# Substitutions in a minibinder against a Duganella histidine kinase

The target is a histidine kinase from Duganella, and the sequence may cover only one domain of it.

Target sequence: MQTSYSSKRVLIVDDNAQAADVASELLDLCGYQTAVAYGGQQGLQAAASFAPDVILLDLGMPGMDGFQLAAALRARPDFRDVALVAFSAWGDNFTRQRTRAAGFDQHLTKPASLDEIVDTIAAACHA

Starting binder, 91 residues: QRRFKFSKKQKRKIFEFFKRRIKENPEEFRELAEEAEEEAEEEDPETKRELKRFAKMVRAILDGDEELIEKLLKEEDDGLWELIFILLQRR

The predicted pose of the binder on its target:
């Protein structure tokens, strides 16, 4: 694992609070700076205040879903370069096509190991 | 290698983090433990053992059984937090 020296800022947006909090704790131990939001509206606010380099974004949130949040972020110049990683239980070709069309840089299917998450963050940021 | 390894100090921090979350959310983790035991019956022997150990750990924490907690920690190296993380994502 080569990411323990990363200074990247990772925002996790997921209404599954326990999974999001655990992901945040584990990524913090890997050397990332992290913030957590538990829904799309909260995620939009957190993106503005935290200024992430990458967002791990659950697609199936109630209210403002992950596609709506991605669209809101991409409509704003200050977030145009933020890496977006779709983090979804849905990994079928239709969903992957939708995430590509919506401007997500990577698609990660739940459940994912910590190694898979770190590798995906690196890929999203390296591009 | 791709497998991430935490130091002994970091593993202690992870365990205390999980212990706190379990105590703060007893119903949720009790349900997760029940689901893990049901799943265990459909798994290979190693996975079955891991799922059952997780369920025992959750119950030991909720019961305040410090002796059993310590016994279970001696048996576990890295796998418990990985399993908990995977299980939580599936909810």
């Amino acid at each position: 694992m080569q990411t323990s020296y990363s200074s990247k800022r990772v925002l996790i947006v997921d209404d599954n609070a326990q999974a999001a909090d655990v992901a945040s704790e584990l990524l913090d131990l890997c050397g990332y700076q992290t913030a957590v939001a538990y829904g799309g509206q909260q995620g939009l606010q957190a993106a503005a205040s935290f200024a992430p380099d990458v967002i791990l974004l659950d697609l199936g949130m109630p209210g403002m879903d992950g596609f709506q949040l991605a669209a809101a972020l991409r409509a704003r110049p200050d977030f145009r370069d933020v890496a977006l990683v779709a983090f979804s239980a849905w990994g079928d070709n239709f969903t992957r096509q939708r995430t590509r069309a919506a401007g997500f840089d990577q698609h990660l299917t739940k459940p994912a190991s910590l190694d898979e998450i770190v590798d995906t963050i690196a890929a999203a940021c390296h591009a | 290698q791709r497998r991430f390894k935490f130091s002994k100090k970091q593993k202690r921090k992870i365990f205390e983090f999980f212990k706190r979350r379990i105590k703060e959310n007893p119903e949720e983790f009790r349900e997760l433990a029940e689901e893990a035991e049901e799943e265990a019956e459909e798994e290979d022997p190693e996975t079955k053992r891991e799922l059952k150990r997780f369920a025992k750990m959750v119950r030991a924490i909720l019961d305040g059984d410090e002796e059993l907690i310590e016994k279970l920690l001696k048996e576990e190296d890295d796998g418990l937090w990985e399993l908990i993380f995977i299980l939580l994502q599936r909810r």

Structures and binding here are both the output of a structure prediction model; no assay was run.

## Q10L

Replacing Q10 with leucine in helix 1 of the starting design, the first baseline, gave a far poorer predicted binder. Q10 had only grazed the target's L29, whereas L10 lay against E25 and L26. The binder also settled into a shifted pose. K13 gained a salt bridge with the target's E25, but the backbone hydrogen bonds from R3 and F4 to D115 disappeared, as did F6's contact with L29. The added nonpolar surface probably did not repay what the loop lost. The starting design remained the baseline.

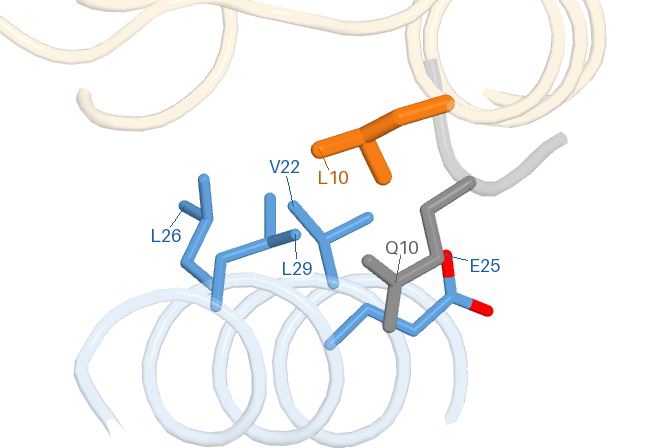
Close-up of Q10L, with the old side chain in gray, the new one in orange and target residues V22, E25, L26 and L29 in blue; the old binder is laid onto the new pose. Each close-up shows one of several predicted models, with close polar atoms joined by dashes; the text goes by what most predictions agree on, which may be fewer bonds.

## F4Y

The F4Y substitution, in the loop before helix 1, left predicted binding unchanged. F4 had touched the target's C30 and L114 while its backbone hydrogen-bonded to D115. Y4 kept all of that and added a contact with V118. Tyrosine retains the aromatic ring, which probably explains why so little changed; the extra contact brought no visible gain. The baseline stood.

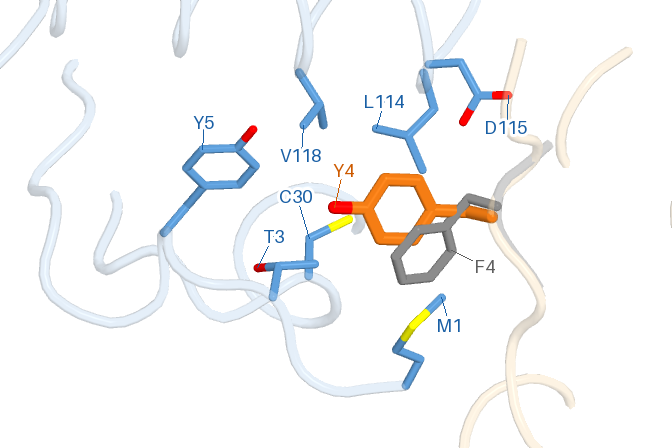
Close-up of F4Y, with target residues including C30, L114, D115 and V118.

## F17T

F17 sits in helix 1, and its substitution by threonine was inferior by the score. The phenylalanine had covered the target's D21, V22 and E25; T17 reached only Q18. The pose shifted as well: K9 and Q10 picked up contacts with L26 and L29, while F4 let go of C30, and F6 and I14 let go of L29. Threonine is small and partly polar, so it probably could not replace the surface the ring had supplied. The mutant was set aside.

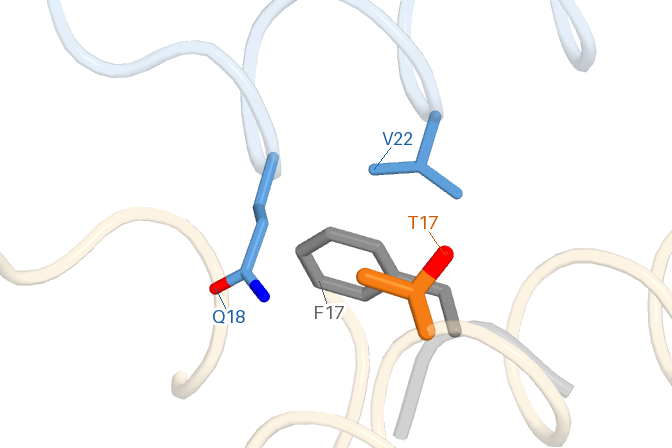
Close-up of F17T, with target residues Q18 and V22 and the old binder laid onto the new pose.

## R2D

R2D reversed a charge near the start of the binder, and the predicted effect was neutral. R2 had made only marginal contact with the target's D115, and D2 made no lasting contact at all. The neighboring F4 lost its backbone hydrogen bond to D115. An acid facing another acid might be expected to hurt, but a residue this loosely engaged probably has little influence either way. The baseline was kept.

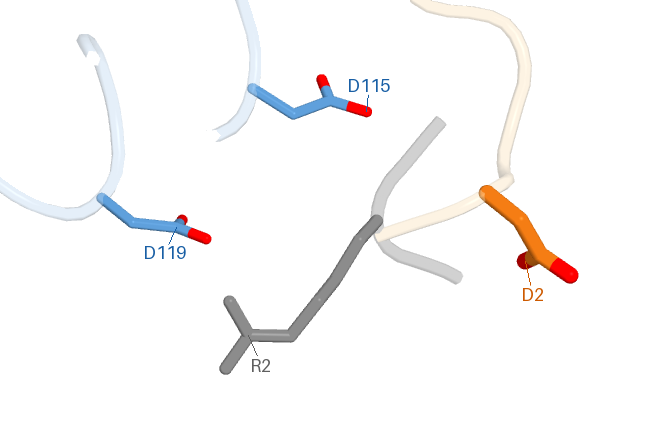
Close-up of R2D, with target residues D115 and D119.

## L88M

In helix 5, L88M was a poorer predicted binder than the baseline. Its own contacts do not say why: like L88, M88 touched the target's Q18, A19 and V22 and kept its backbone hydrogen bond to N16. The recorded losses lay elsewhere, where E28 came away from Q18 and R90 from P111. Methionine is more flexible than leucine, which may have cost something, but that is a tentative reading. L88 stayed.

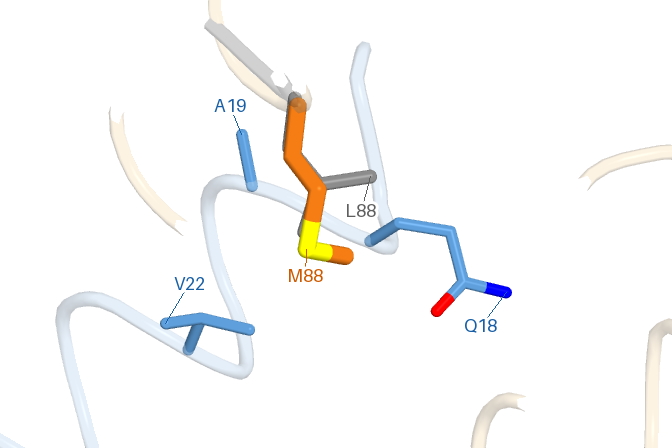
Close-up of L88M, with target residues Q18, A19 and V22.

## F17M

A second substitution at F17, this time to methionine, reduced predicted binding by a large margin. M17 still touched the target's D21 and V22 but no longer reached E25. K9 and Q10 gained contacts with L26 and L29, yet R3 and F4 lost their backbone hydrogen bonds to D115, and F4 also left C30. Methionine is nonpolar and fairly long, so hydrophobicity alone is apparently not enough here; the missing aromatic ring is the likelier cause. The starting design was still the baseline.

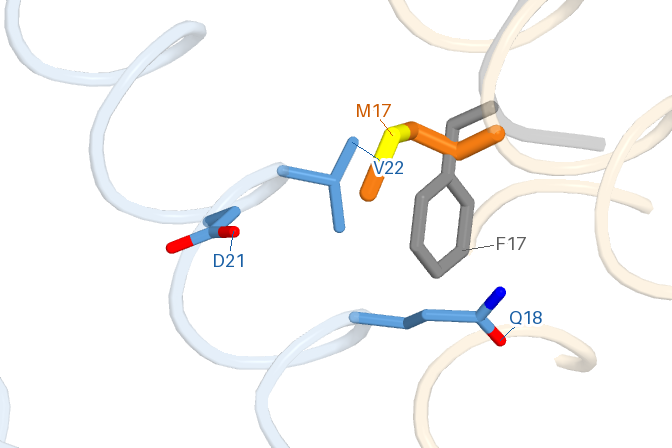
Close-up of F17M, with target residues Q18, D21 and V22 and the old binder laid onto the new pose.

## R91Q

Changing the binder's terminal residue, R91Q, made no real difference to the score. Both side chains only skimmed the target's N16. Several contacts moved in helix 1 and the first loop: K9 and Q10 now met L29, and Q10 also met L26, while F4 lost C30, and F6 and I14 lost L29. These gains and losses may simply have offset one another. The baseline did not change.

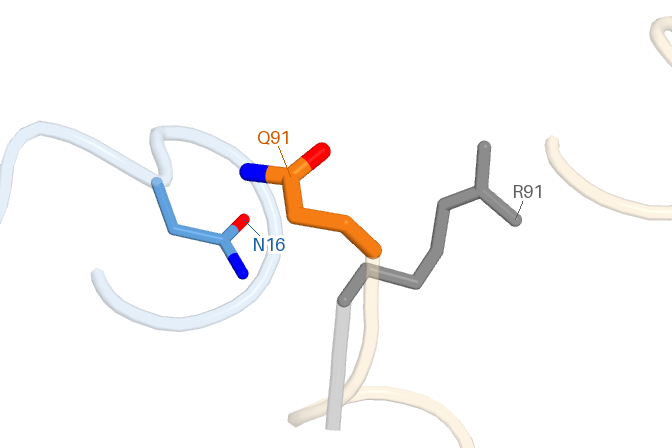
Close-up of R91Q, with target residue N16.

## I86K

I86K, in helix 5, was the superior design by the score and became the new baseline. I86 had touched only the target's P111, whereas K86 spread across P111, A112 and S113. The pose shifted too. K9 and Q10 gained contacts with L29, and Q10 with L26, but the backbone hydrogen bonds from R3 and F4 to D115 were lost, along with F4's contact with C30. Lysine's long, polar-tipped chain probably suits this partly polar loop better than isoleucine does, although the shift makes it hard to credit the local contacts alone.

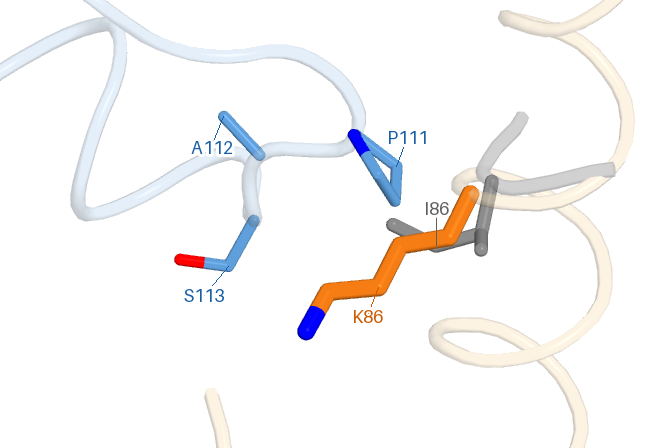
Close-up of I86K, with target residues P111, A112 and S113.

## F29M

On the I86K baseline, F29M in helix 2 left predicted binding where it was. Neither F29 nor M29 held a steady contact with the target in this pose. Around them, R21 lost its hydrogen bond to the target's Q18, while L88 gained a backbone hydrogen bond to that same residue and touched it as well. With no direct role at the interface, position 29 probably tolerates the exchange of one nonpolar side chain for another. I86K remained the baseline.

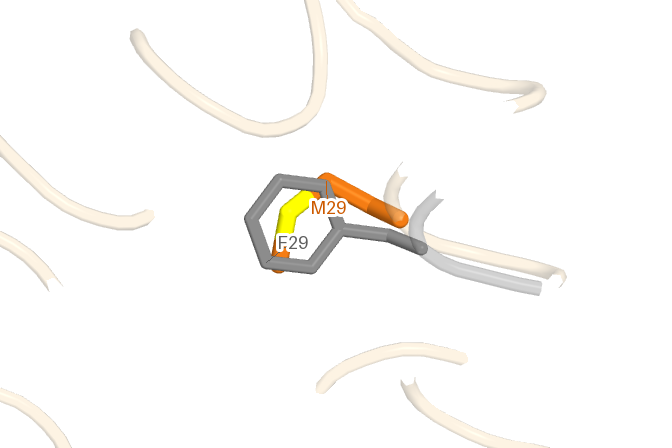
Close-up of F29M, where no target residue is close enough to be drawn.

## F17I

Isoleucine at position 17 was also a poorer predicted binder. I17 touched the target's Q18, D21 and V22, exchanging the baseline's contact with E25 for one with Q18. F85 gained a contact with S113, which did not rescue the score. Isoleucine is greasy but branched and lacks a ring, so the result fits the idea that this site favors a broad aromatic face. F17 was retained.

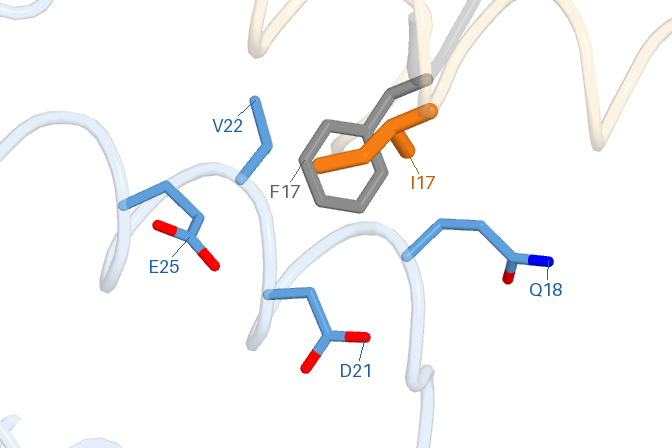
Close-up of F17I, with target residues Q18, D21, V22 and E25.

## I14Y

The I14Y substitution in helix 1 had a negative predicted effect. I14 had rested against the target's L26; Y14 met L29 instead, and the pose shifted. F4 gained C30 and V118, and F6 gained L26, but K9 lost L29, Q10 lost L26 and K13 lost its contact with E25. Tyrosine is bulkier than isoleucine and carries a polar hydroxyl, so it was probably a poor match for this leucine-lined patch. The baseline held.

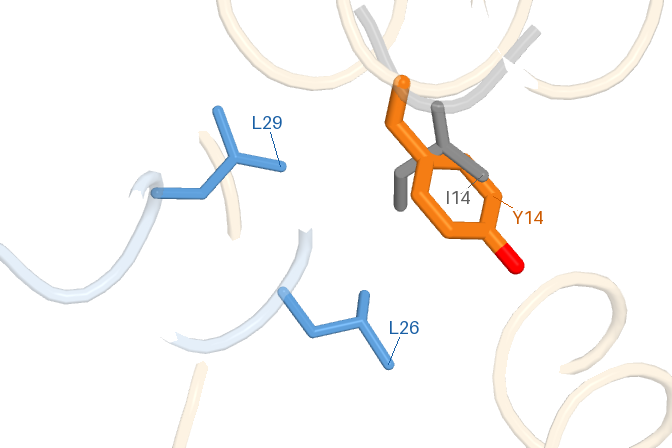
Close-up of I14Y, with target residues L26 and L29 and the old binder laid onto the new pose.

## F17R

Arginine at position 17 gave a mutant inferior to the baseline by the score, even though its contacts looked attractive. R17 touched the target's D21 and V22 and formed salt bridges with both D21 and E25. R3 gained a salt bridge with D119 and a backbone hydrogen bond to D115. Against that, K13 lost its salt bridge with E25, and R21 its hydrogen bond to Q18. Matching the target's acids with a positive charge apparently did not make up for the lost aromatic surface. F17 stayed in place.

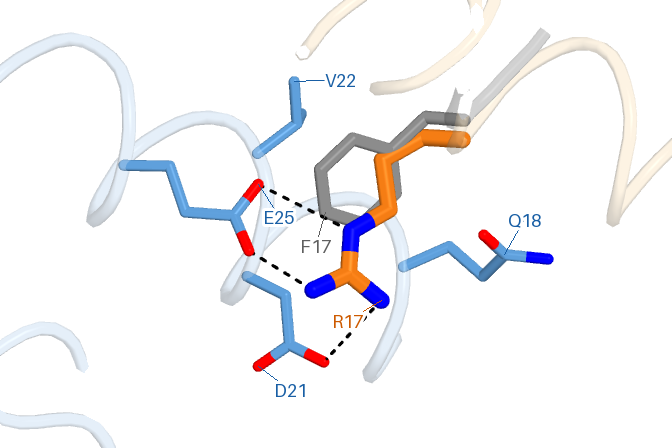
Close-up of F17R, with target residues Q18, D21, V22 and E25.

## K9R

K9R, near the start of helix 1, scored level with the baseline. Lysine and arginine each lay against the target's L29, and no other contact was recorded as changing. The two side chains are both long and positively charged, which probably makes them interchangeable here. K9 was kept.

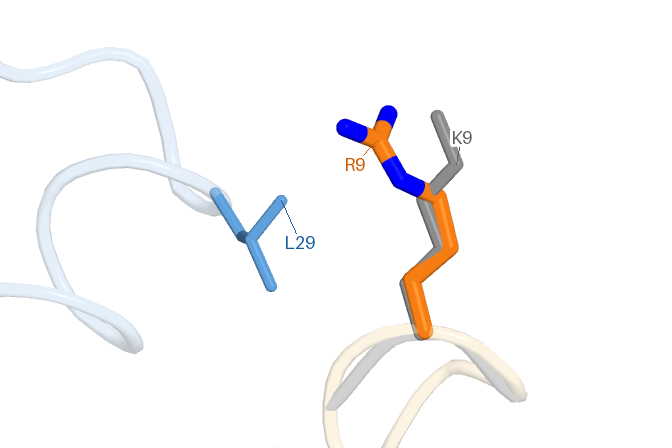
Close-up of K9R, with target residue L29.

## F4I

With isoleucine at position 4, predicted binding was again unchanged. In this baseline F4 touched the target's L114 and D115. I4 held both, added V118 and restored the backbone hydrogen bond to D115. Since tyrosine had also been neutral here, the loop position probably needs a sizable, largely nonpolar side chain more than it needs a particular shape. The baseline carried on as before.

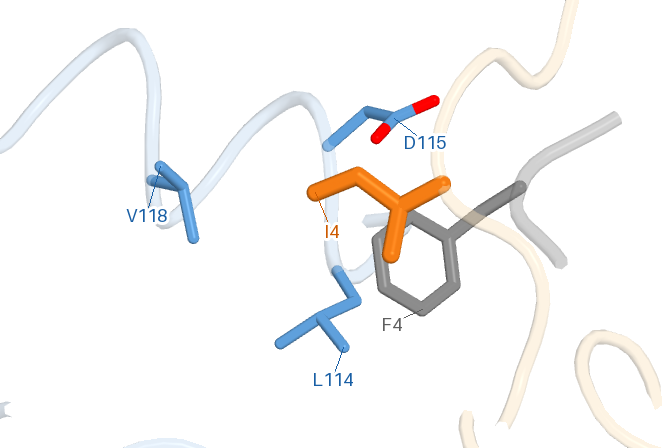
Close-up of F4I, with target residues L114, D115 and V118.

## F85M

Swapping F85 for methionine in helix 5 reduced predicted binding. The phenylalanine had touched four nonpolar target residues: V22, L26, L114 and I117. M85 kept L26 and L114, lost V22 and I117, and gained S113. Methionine is nonpolar but not aromatic, and it probably filled this greasy pocket less completely. The baseline kept its phenylalanine.

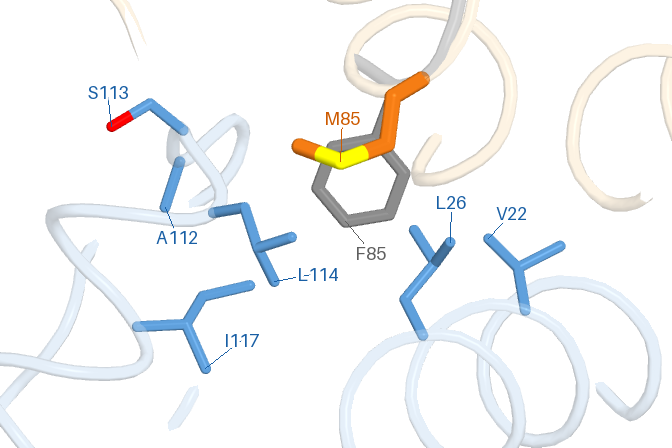
Close-up of F85M, with target residues including V22, L26, S113, L114 and I117.

## R91Q on the I86K baseline

Repeated on the newer baseline, R91Q once more had no appreciable predicted effect. This time there was more to lose: R91 formed salt bridges with the target's D15 and D58, while Q91 only brushed N16. Salt bridges made by a chain end are often exposed to water and worth little, which may be why losing them did not register. The baseline was unaltered.

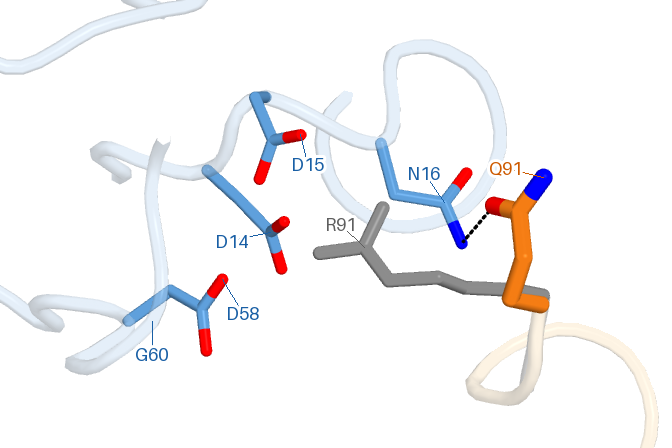
Close-up of R91Q on the I86K baseline, with target residues including D15, N16 and D58.

## E82K

E82K, in helix 5, turned out to be a poorer predicted binder. E82 had made slight contact with the target's S113, and K82 made none that lasted. F4 regained C30 and its backbone hydrogen bond to D115, and F6 gained L29, but F4 lost its contact with D115, K9 lost L29 and Q10 lost L26. One possible reason is charge: the substitution puts a second lysine about one helical turn from K86, where an acid had been. The contacts alone do not settle it. E82 remained.

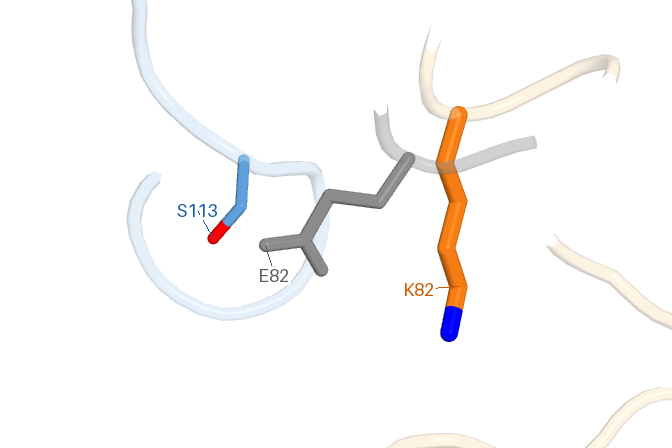
Close-up of E82K, with target residue S113.

## K13V

K13V, in helix 1, improved predicted binding and replaced the baseline. K13 had touched the target's E25 and formed a salt bridge with it. V13 gave up the salt bridge but still touched E25 and added L26. No other contact was recorded as changing, so the gain goes with this one exchange. Valine's nonpolar side chain probably suits the neighboring leucine better than a charged one does, enough to outweigh the lost ion pair.

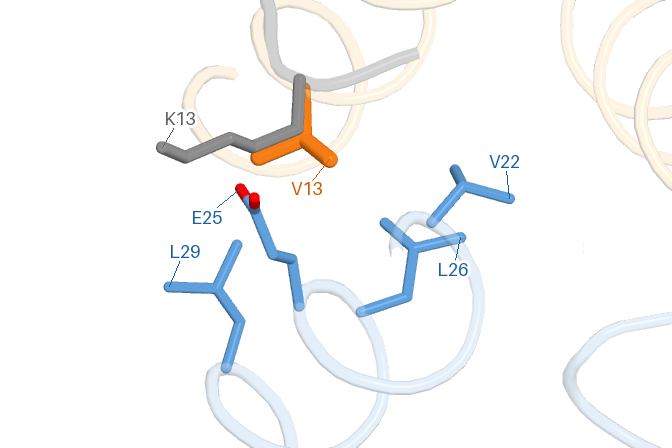
Close-up of K13V, with target residues V22, E25, L26 and L29.

## The final design

The best design carries two substitutions, I86K and K13V, and is a better predicted binder than the starting design, with a confidently predicted interface.

Final sequence: QRRFKFSKKQKRVIFEFFKRRIKENPEEFRELAEEAEEEAEEEDPETKRELKRFAKMVRAILDGDEELIEKLLKEEDDGLWELIFKLLQRR

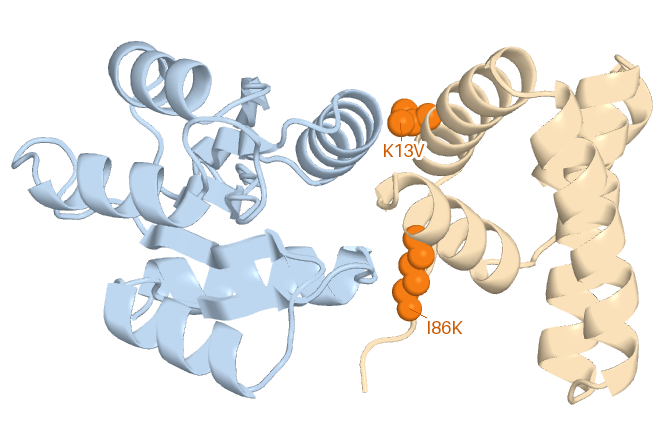
The whole final complex, with the target in pale blue, the binder in pale orange and the side chains that differ from the start shown as orange spheres.

## What this target wants from a binder

The predictions favor a binder whose helices 1 and 5 cover the target's nonpolar patch around V22, L26, L29, L114 and I117. Position 17 is the most demanding: threonine, methionine, isoleucine and arginine all scored worse than phenylalanine, so an aromatic side chain is the safest choice there, and neither grease nor charge alone replaced it. F85 likewise looks worth keeping over methionine, as does L88, though the contacts explain that case less well.

Along helix 1, the predictions favor small or medium nonpolar side chains at 13 and 14: valine beat lysine at 13, and isoleucine beat tyrosine at 14. That preference does not extend to every neighbor, since leucine at 10 was much worse than glutamine in the starting design. Position 9 accepts either lysine or arginine.

Beside the target's loop at P111 to S113, a lysine at 86 is favored over isoleucine, while a lysine at 82 is not favored over glutamate. The loop position 4 accepts phenylalanine, tyrosine or isoleucine, and its backbone hydrogen bond to D115 seems dispensable, because the final design lacks it. Positions 2, 29 and 91 had little effect in the forms tried.

The broader lesson is to avoid trading well-placed nonpolar surface for salt bridges, and to avoid judging a substitution by its own contacts alone, since several shifted the whole pose.